A tyrosine sits on a helix of this target with basic side chains for neighbours, so a partner there can offer it both a greasy surface and negative charge. The target is a BON domain-containing protein from Myxococcia, and the sequence used here may be only one domain of it:

Target: MMHLDRPYEFDDDEARTRLRALADYWHAKHGIAATWTEDEVTLSGRVKGVKFEGRVQIGGGHVKAEVKAGFLAEKLGGRHYVQRKLDDYLDPAKTIEALQARVPR

The binder is a small two-helix protein that began as this sequence:

Starting binder: DPPLSFDEIIIIIAIIKVQRIYQRADALAKAEKEGGGDDDEIQEEIDEMEDEAFAVIFEAEQILMERRRRQ

The predicted pose of the binder on its target:
Amino acid sequence: MMHLDRPYEFDDDEARTRLRALADYWHAKHGIAATWTEDEVTLSGRVKGVKFEGRVQIGGGHVKAEVKAGFLAEKLGGRHYVQRKLDDYLDPAKTIEALQARVPR
Amino acid sequence: DPPLSFDEIIIIIAIIKVQRIYQRADALAKAEKEGGGDDDEIQEEIDEMEDEAFAVIFEAEQILMERRRRQ
Repeated sequence: MMHLDRPYEFDDDEARTRLRALADYWHAKHGIAATWTEDEVTLSGRVKGVKFEGRVQIGGGHVKAEVKAGFLAEKLGGRHYVQRKLDDYLDPAKTIEALQARVPR
Repeated sequence: DPPLSFDEIIIIIAIIKVQRIYQRADALAKAEKEGGGDDDEIQEEIDEMEDEAFAVIFEAEQILMERRRRQ
């Protein structure tokens, strides 16, 4: 299981909006389903037939993710991919409008 | 020194492919930044490369999972 913790410098509402854009991107690109509560999103789906499950908590200036995938996906590439996406979507230099525009129709 | 197993070969090929993709994506991102632009077309290309690298890893995982299931 992968564990990621990414701090952010903006308020929690902005972090939730950014994570919503990322979840929408992943749904469109990878078919990953997201189920939202106020401060948590649960991710589930299959990428190339490999089960992908996740739980992401947002609050207190931190995005904390627990992601379960296959061994290779967790150790060699999947963690790096998820970290890069979190870094990108939580980068204050990126606007919410630009991030939302990345979602394919 | 024993020869590489099929599984080890699949893992090594996936690592090499992913490393090459990320190197190209990083070079493209650096070139965009040095060119002073925030180019939407370049960002889309970077996103596609990152998604390709993700797919390469998951494809390798699927192959290994199918081999274990058949054994």

The tyrosine is Y81 of the target, and its neighbours include H80, R84 and K85. In the starting model, the binder's second helix supplied most of the contact. Binder E50 and D51 both reached Y81, E50 also paired with target R84 and K85, and D51 paired with target K29. Further along, binder F54 and F58 lay against the target's V47 and F52, while E61 hydrogen-bonded to the backbone of the target's F71-L72-A73 loop. The first helix added I11 against target L72, I15 against L76, and Y22 against H80 and R84. Every structure and every change in binding described below was computed by a model; none was measured in the lab.

The first candidate carried two swaps, I15Y on the first helix and L64A on the second. On this prediction, the pair would make binding no different, so the baseline stayed as it was. Binder I15 had rested against target L76, and Y15 did the same. L64 had touched target L72, a contact that alanine mostly gave up. The small loss at 64 may have been offset elsewhere, since binder D47 picked up a salt bridge with target R102, but with two swaps at once the shares can't be separated.

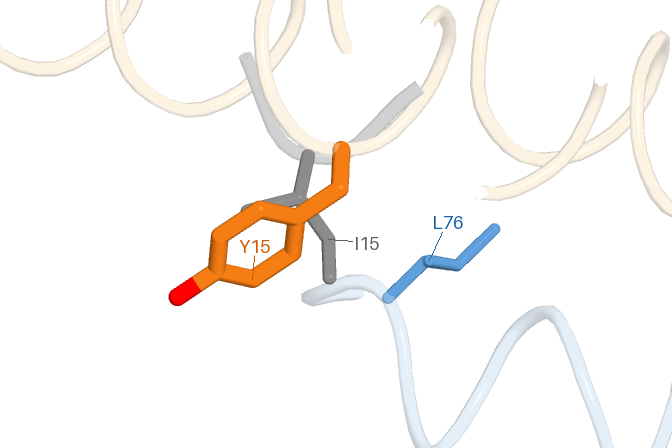
I15Y in close-up, with the old side chain in gray, the new one in orange and the target's L76 in blue. These views use one predicted model apiece and draw its polar contacts as dashes; the text follows the consensus of the predictions, so the two can differ.

Next came G37Y, in the loop joining the binder's two helices. Introducing it into the binder left its predicted affinity for the target unchanged, and the baseline was kept. Neither the glycine nor the tyrosine made any steady contact with the target. A side chain that doesn't reach the partner has little to add, however large it is, which is probably the whole story here.

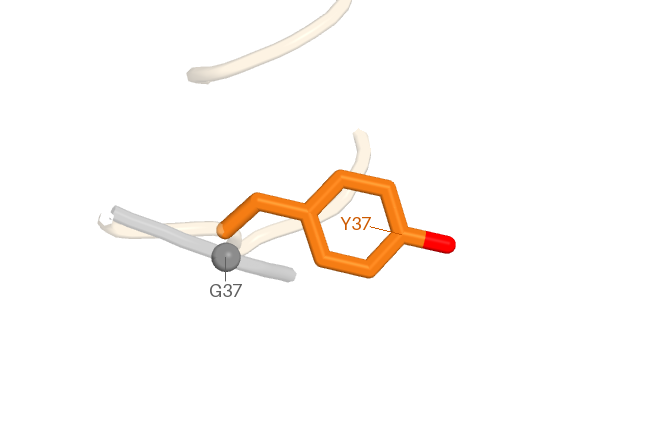
G37Y in the loop between the binder's helices, where no target residue is close enough to be drawn.

Another candidate paired I57A with E59D, both on the second helix. Here the two swaps raise predicted binding by a large margin, and the candidate became the new baseline. Binder I57 had lain against the target's A73 and G77; A57 sat against L76 instead. At 59, both the glutamate and the shorter aspartate only brushed target K48. E61, unchanged, gained contact with target A73. One plausible reading is that a small side chain at 57 suits this close-packed stretch of the target, though E59D came along and its share is unknown.

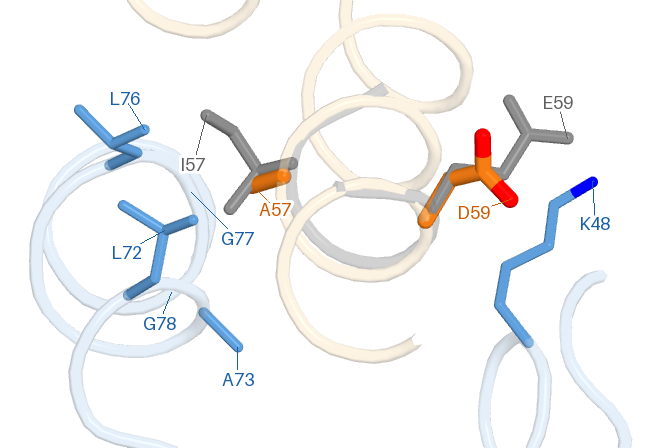
I57A and E59D, shown with target residues K48, L72, A73, L76, G77 and G78.

G37Y was then tried again, this time on the improved baseline. On this prediction, it would once more make binding no different, and the baseline held. The loop position still had no steady contact with the target, before or after. The same likely reason applies: the side chain is too far away to matter.

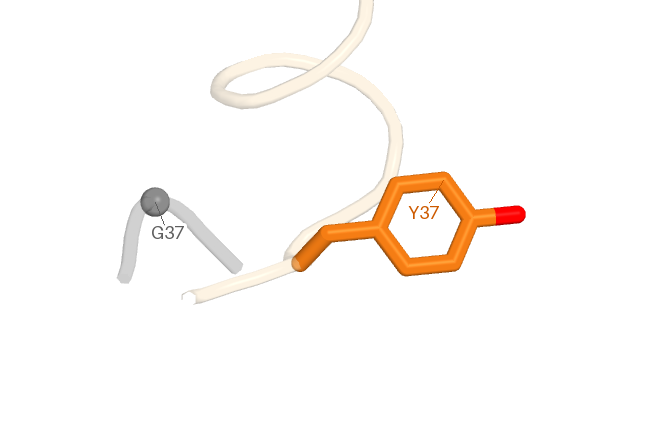
G37Y on the newer baseline, with the old binder laid onto the new pose and no target residue close enough to be drawn.

The following candidate changed two first-helix positions, I11Y and Y22I. Introducing them into the binder decreased its predicted affinity for the target, so neither was carried forward. Y11 kept the contact with target L72 and added L76. I22 kept target H80 but lost R84, which the tyrosine had also touched. Losing an aromatic ring beside H80 and R84 may have hurt, but that is an inference from a pair of swaps, and I11Y could share the blame.

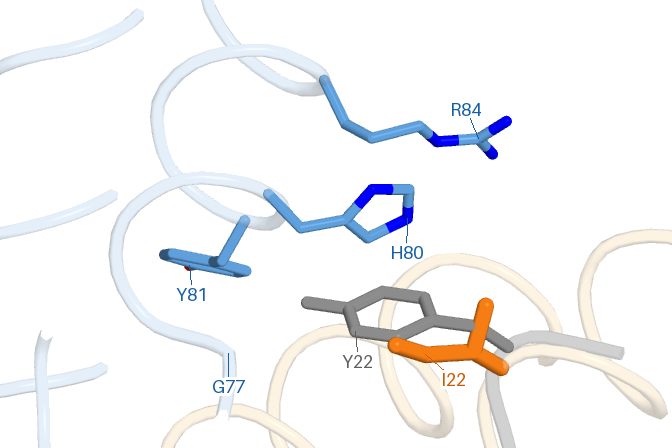
Y22I, shown with target residues G77, H80, Y81 and R84.

F58M and Q62Y came together on the second helix. Here the pair raises predicted binding, and both swaps joined the baseline. Binder F58 had touched the target's V47, K48, V50, F52, A69 and A73; M58 held on to V47, K48, V50 and A69. At 62, glutamine had leaned on target K48, while tyrosine covered G49 and V50. The larger, partly nonpolar tyrosine probably makes better use of that surface than glutamine did. This candidate alone can't say how much either swap contributed.

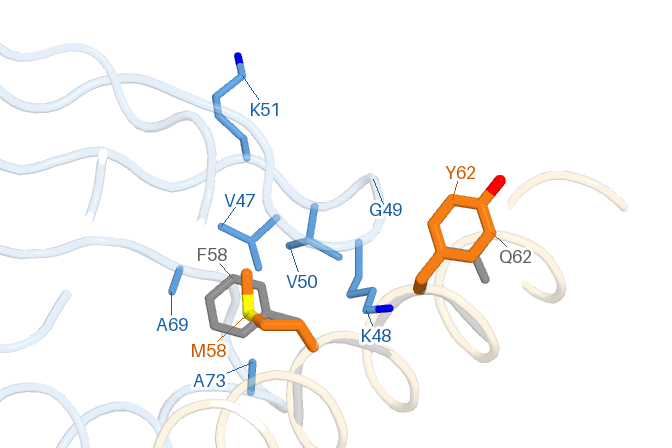
F58M and Q62Y, shown with target residues V47, K48, G49, V50, K51, A69 and A73.

I11E and M65Y were next, one on each helix. On this prediction, the two together would make binding weaker, and the baseline was unchanged. E11 formed a salt bridge with target K75 and touched L76, but the isoleucine's contact with L72 was gone. M65 had only grazed target G49, and Y65 had no steady contact at all. The new charge pair evidently didn't make up for whatever was lost, perhaps because a charged side chain is a poor stand-in for a greasy one beside leucines. Again, the two swaps can't be told apart.

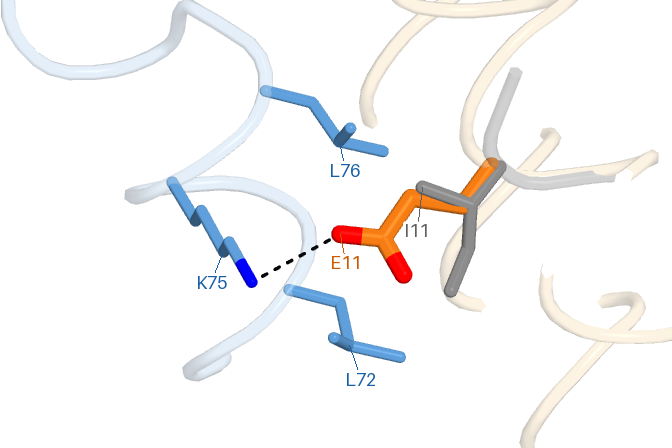
I11E, shown with target residues L72, K75 and L76.

A14Y put a large aromatic on the first helix where a small alanine had been. Introducing it into the binder decreased its predicted affinity for the target, and alanine stayed. Both side chains made only slight contact with target L76, so the added bulk bought nothing directly. Elsewhere, Y22 lost its contact with target R84 and E50 lost its salt bridge with K85, though D51 gained one with K85. Bulk at 14 may have shifted the binder slightly at the expense of its other contacts.

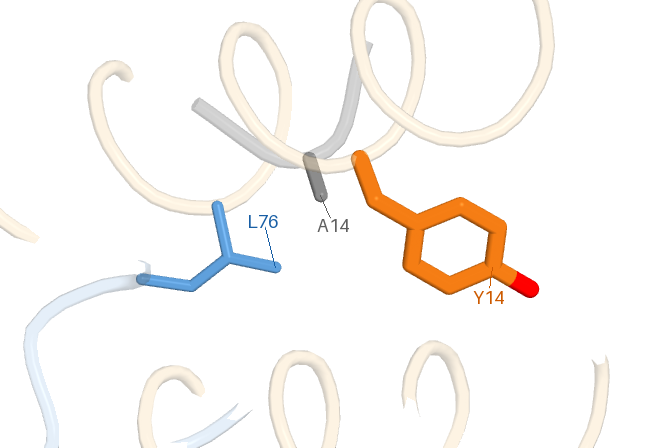
A14Y, shown with target residue L76.

Y22F was a single swap, removing just the hydroxyl from the first-helix tyrosine. Here it raises predicted binding, and phenylalanine became part of the baseline. Y22 had touched the target's H80 and R84; F22 kept H80, let go of R84, and reached G77 and Y81. Nearby, binder D26 traded a salt bridge with target R84 for a hydrogen bond to H80. The likely reason is that this spot rewards an aromatic ring without a polar group to accommodate.

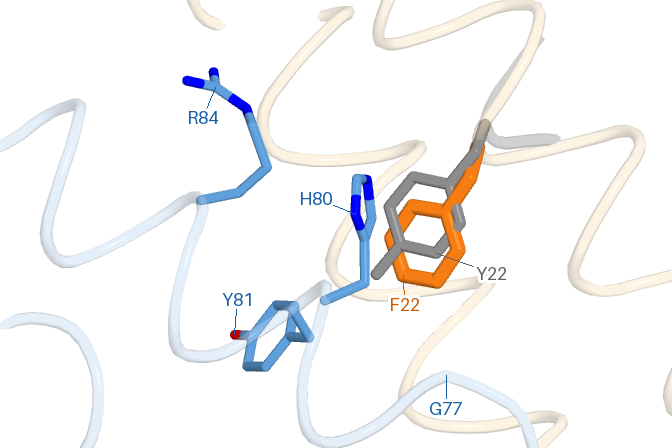
Y22F, shown with target residues G77, H80, Y81 and R84.

V18T and E34A both fell on the first helix. On this prediction, the pair would make binding no different, and the baseline stood. V18 had only light contact with target L76 and G77, whereas T18 hydrogen-bonded to the backbone of L76. E34 had no steady contact, nor did its alanine replacement. The gain of a hydrogen bond may have been balanced by the loss of a greasier side chain.

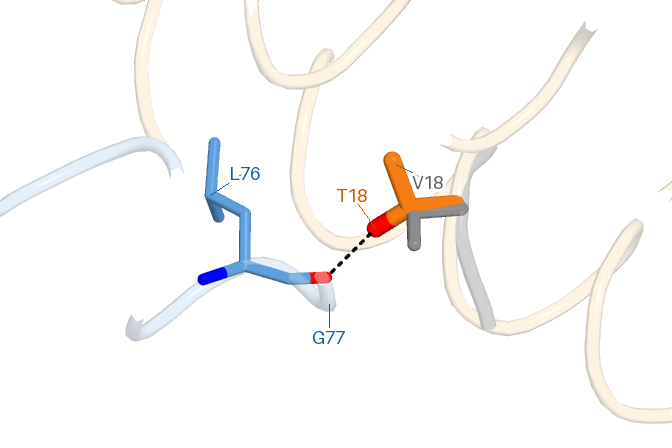
V18T, shown with target residues L76 and G77.

I12V and E61H formed another pair, one on each helix. Introducing them into the binder left its predicted affinity for the target unchanged, so they weren't kept. Position 12 had no steady target contact either way. H61 still touched the target's V50, G70, L72 and A73, and still hydrogen-bonded to the backbone of A73, though no longer to that of L72. Histidine can also form hydrogen bonds, which may be why it served about as well as glutamate. I11 lost its contact with target L72 in this model without a net penalty.

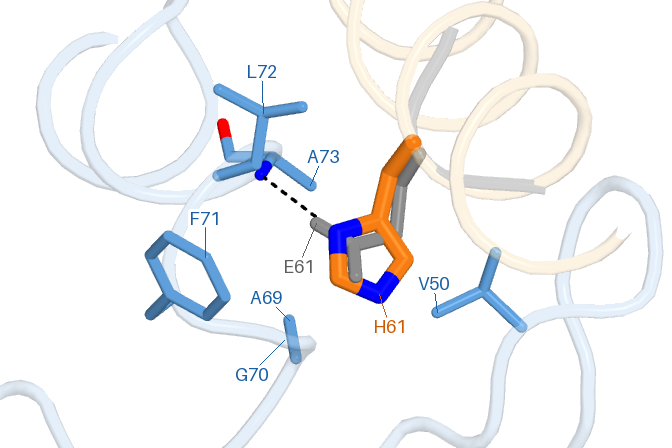
E61H, shown with target residues V50, A69, G70, F71, L72 and A73.

V18T returned by itself. Here it keeps predicted binding steady, and valine remained in the baseline. Threonine again hydrogen-bonded to the backbone of target L76, where valine had made only light contact. With no partner swap to blur the picture, the same trade of greasy surface for a polar contact looks close to even.

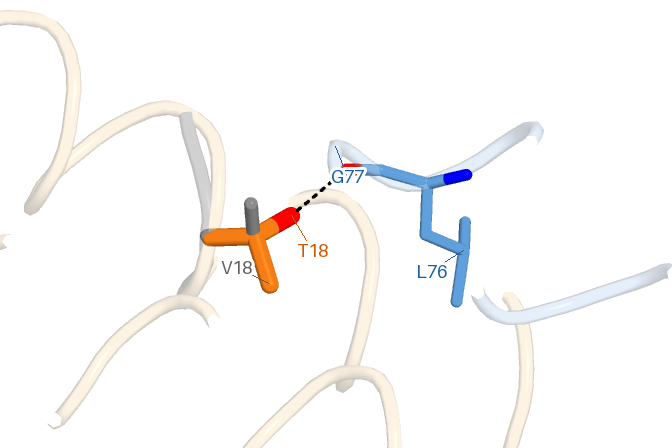
V18T as a single swap, shown with target residues L76 and G77.

E50W and E61D were tried together on the second helix. On this prediction, they would make binding far weaker, and the baseline was kept. W50 still lay against target Y81 and R84, but E50's salt bridges with R84 and K85 were gone. D61 lost contact with V50 while keeping its hydrogen bonds to the target's loop backbone and adding one at F71. Losing negative charge beside two basic residues is the likeliest cause, although E61D can't be ruled out as a contributor.

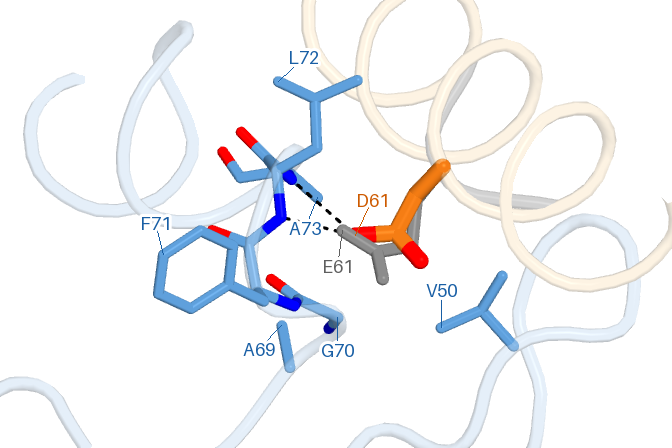
E61D, shown with target residues V50, A69, G70, F71, L72 and A73.

E50N and F54V also sat on the second helix. Introducing them into the binder greatly decreased its predicted affinity for the target, so the baseline held. N50 kept Y81 and formed a hydrogen bond to R84, but its neutral side chain couldn't replace the salt bridges. F54 had reached the target's H30, V47, F52, G78 and Y81; V54 kept only Y81. Lost charge and lost greasy surface both probably counted, in proportions this candidate leaves open.

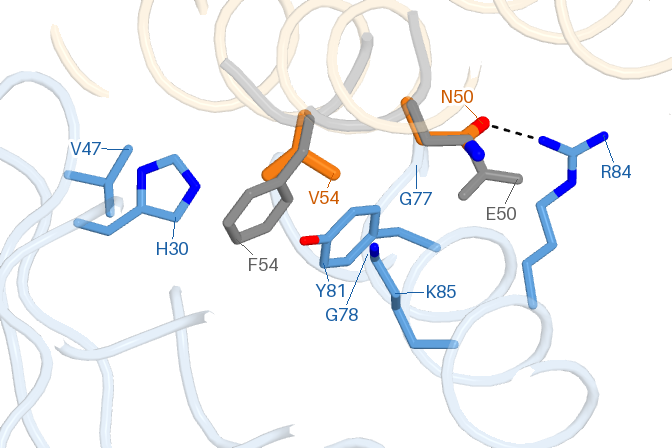
F54V and E50N, shown with target residues H30, V47, G77, G78, Y81, R84 and K85.

D59T was a single swap on the second helix. Here it keeps predicted binding steady, and aspartate stayed. Both side chains only skimmed target K48. With so little contact, the acid's charge seems to have counted for little.

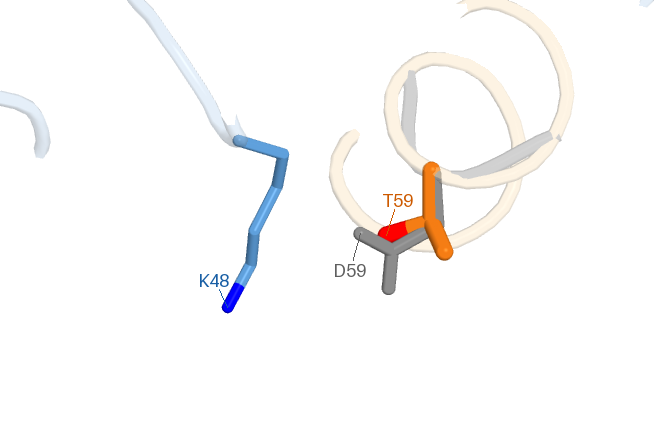
D59T, shown with target residue K48.

Y62V tested the second-helix tyrosine on its own. On this prediction, it would make binding far weaker, and tyrosine was retained. Y62 had covered the target's G49 and V50; V62 made only light contact with K48 and V50. New salt bridges from D26 to target R84 and from D59 to K48 didn't rescue it. Valine is probably just too small to cover the same surface.

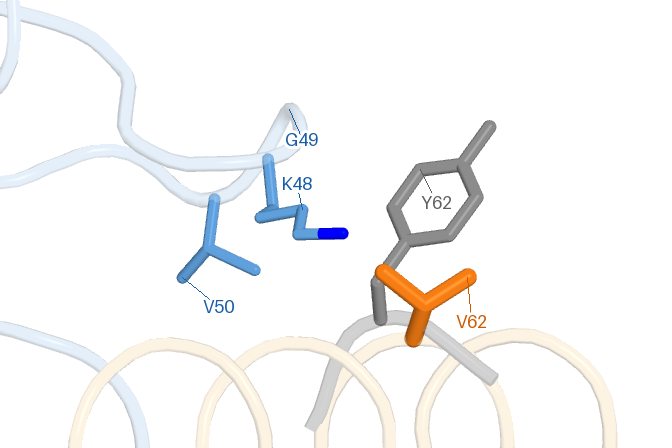
Y62V, shown with target residues K48, G49 and V50.

The overall best was therefore the baseline that stood after Y22F. It combines Y22F, I57A, F58M, E59D and Q62Y, and is predicted to bind far better than the starting design, in a pose the model was confident about:

Final binder: DPPLSFDEIIIIIAIIKVQRIFQRADALAKAEKEGGGDDDEIQEEIDEMEDEAFAVAMDAEYILMERRRRQ

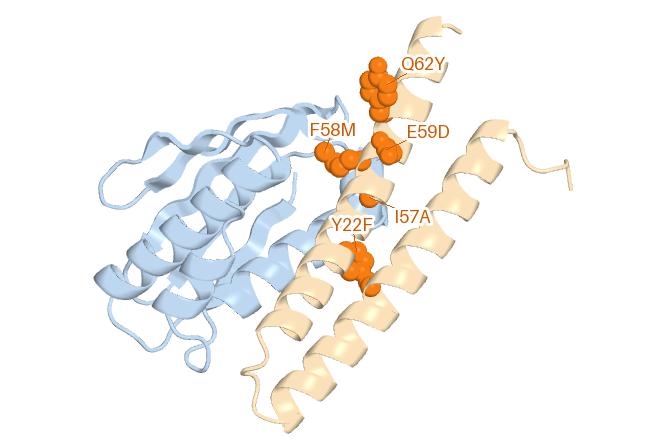
The whole final complex, with the target in pale blue, the binder in pale orange and the side chains that differ from the start as orange spheres.

What this target wants, as far as the predictions go, is a second helix that combines acid with greasy surface. They favor glutamate at 50, facing target R84 and K85: both neutral replacements came out far worse, though each had a partner swap. D51, never changed, appears to do similar work beside K29. Phenylalanine at 54 looks valuable for its broad contact, but its one replacement was also paired. Tyrosine at 62 has the clearest support, since valine alone was far worse.

Small alanine at 57 and methionine at 58 are favored only as parts of winning pairs. Position 61 seems to need a side chain that can hydrogen-bond to the loop backbone; histidine did about as well as glutamate there, while aspartate appeared only in a losing pair.

On the first helix, the predictions favor phenylalanine at 22 and small alanine at 14. Isoleucine at 11 is a cautious choice, because its alternatives were never tested alone. Positions 18 and 59 tolerated the changes tried, and 37 is out of reach. The things to avoid are giving up acid beside the basic patch, shrinking the side chain at 62 and adding bulk at 14. Nor should a new salt bridge be taken as proof of progress: the one between D26 and R84 turned up in candidates that held steady and in others that fell far behind.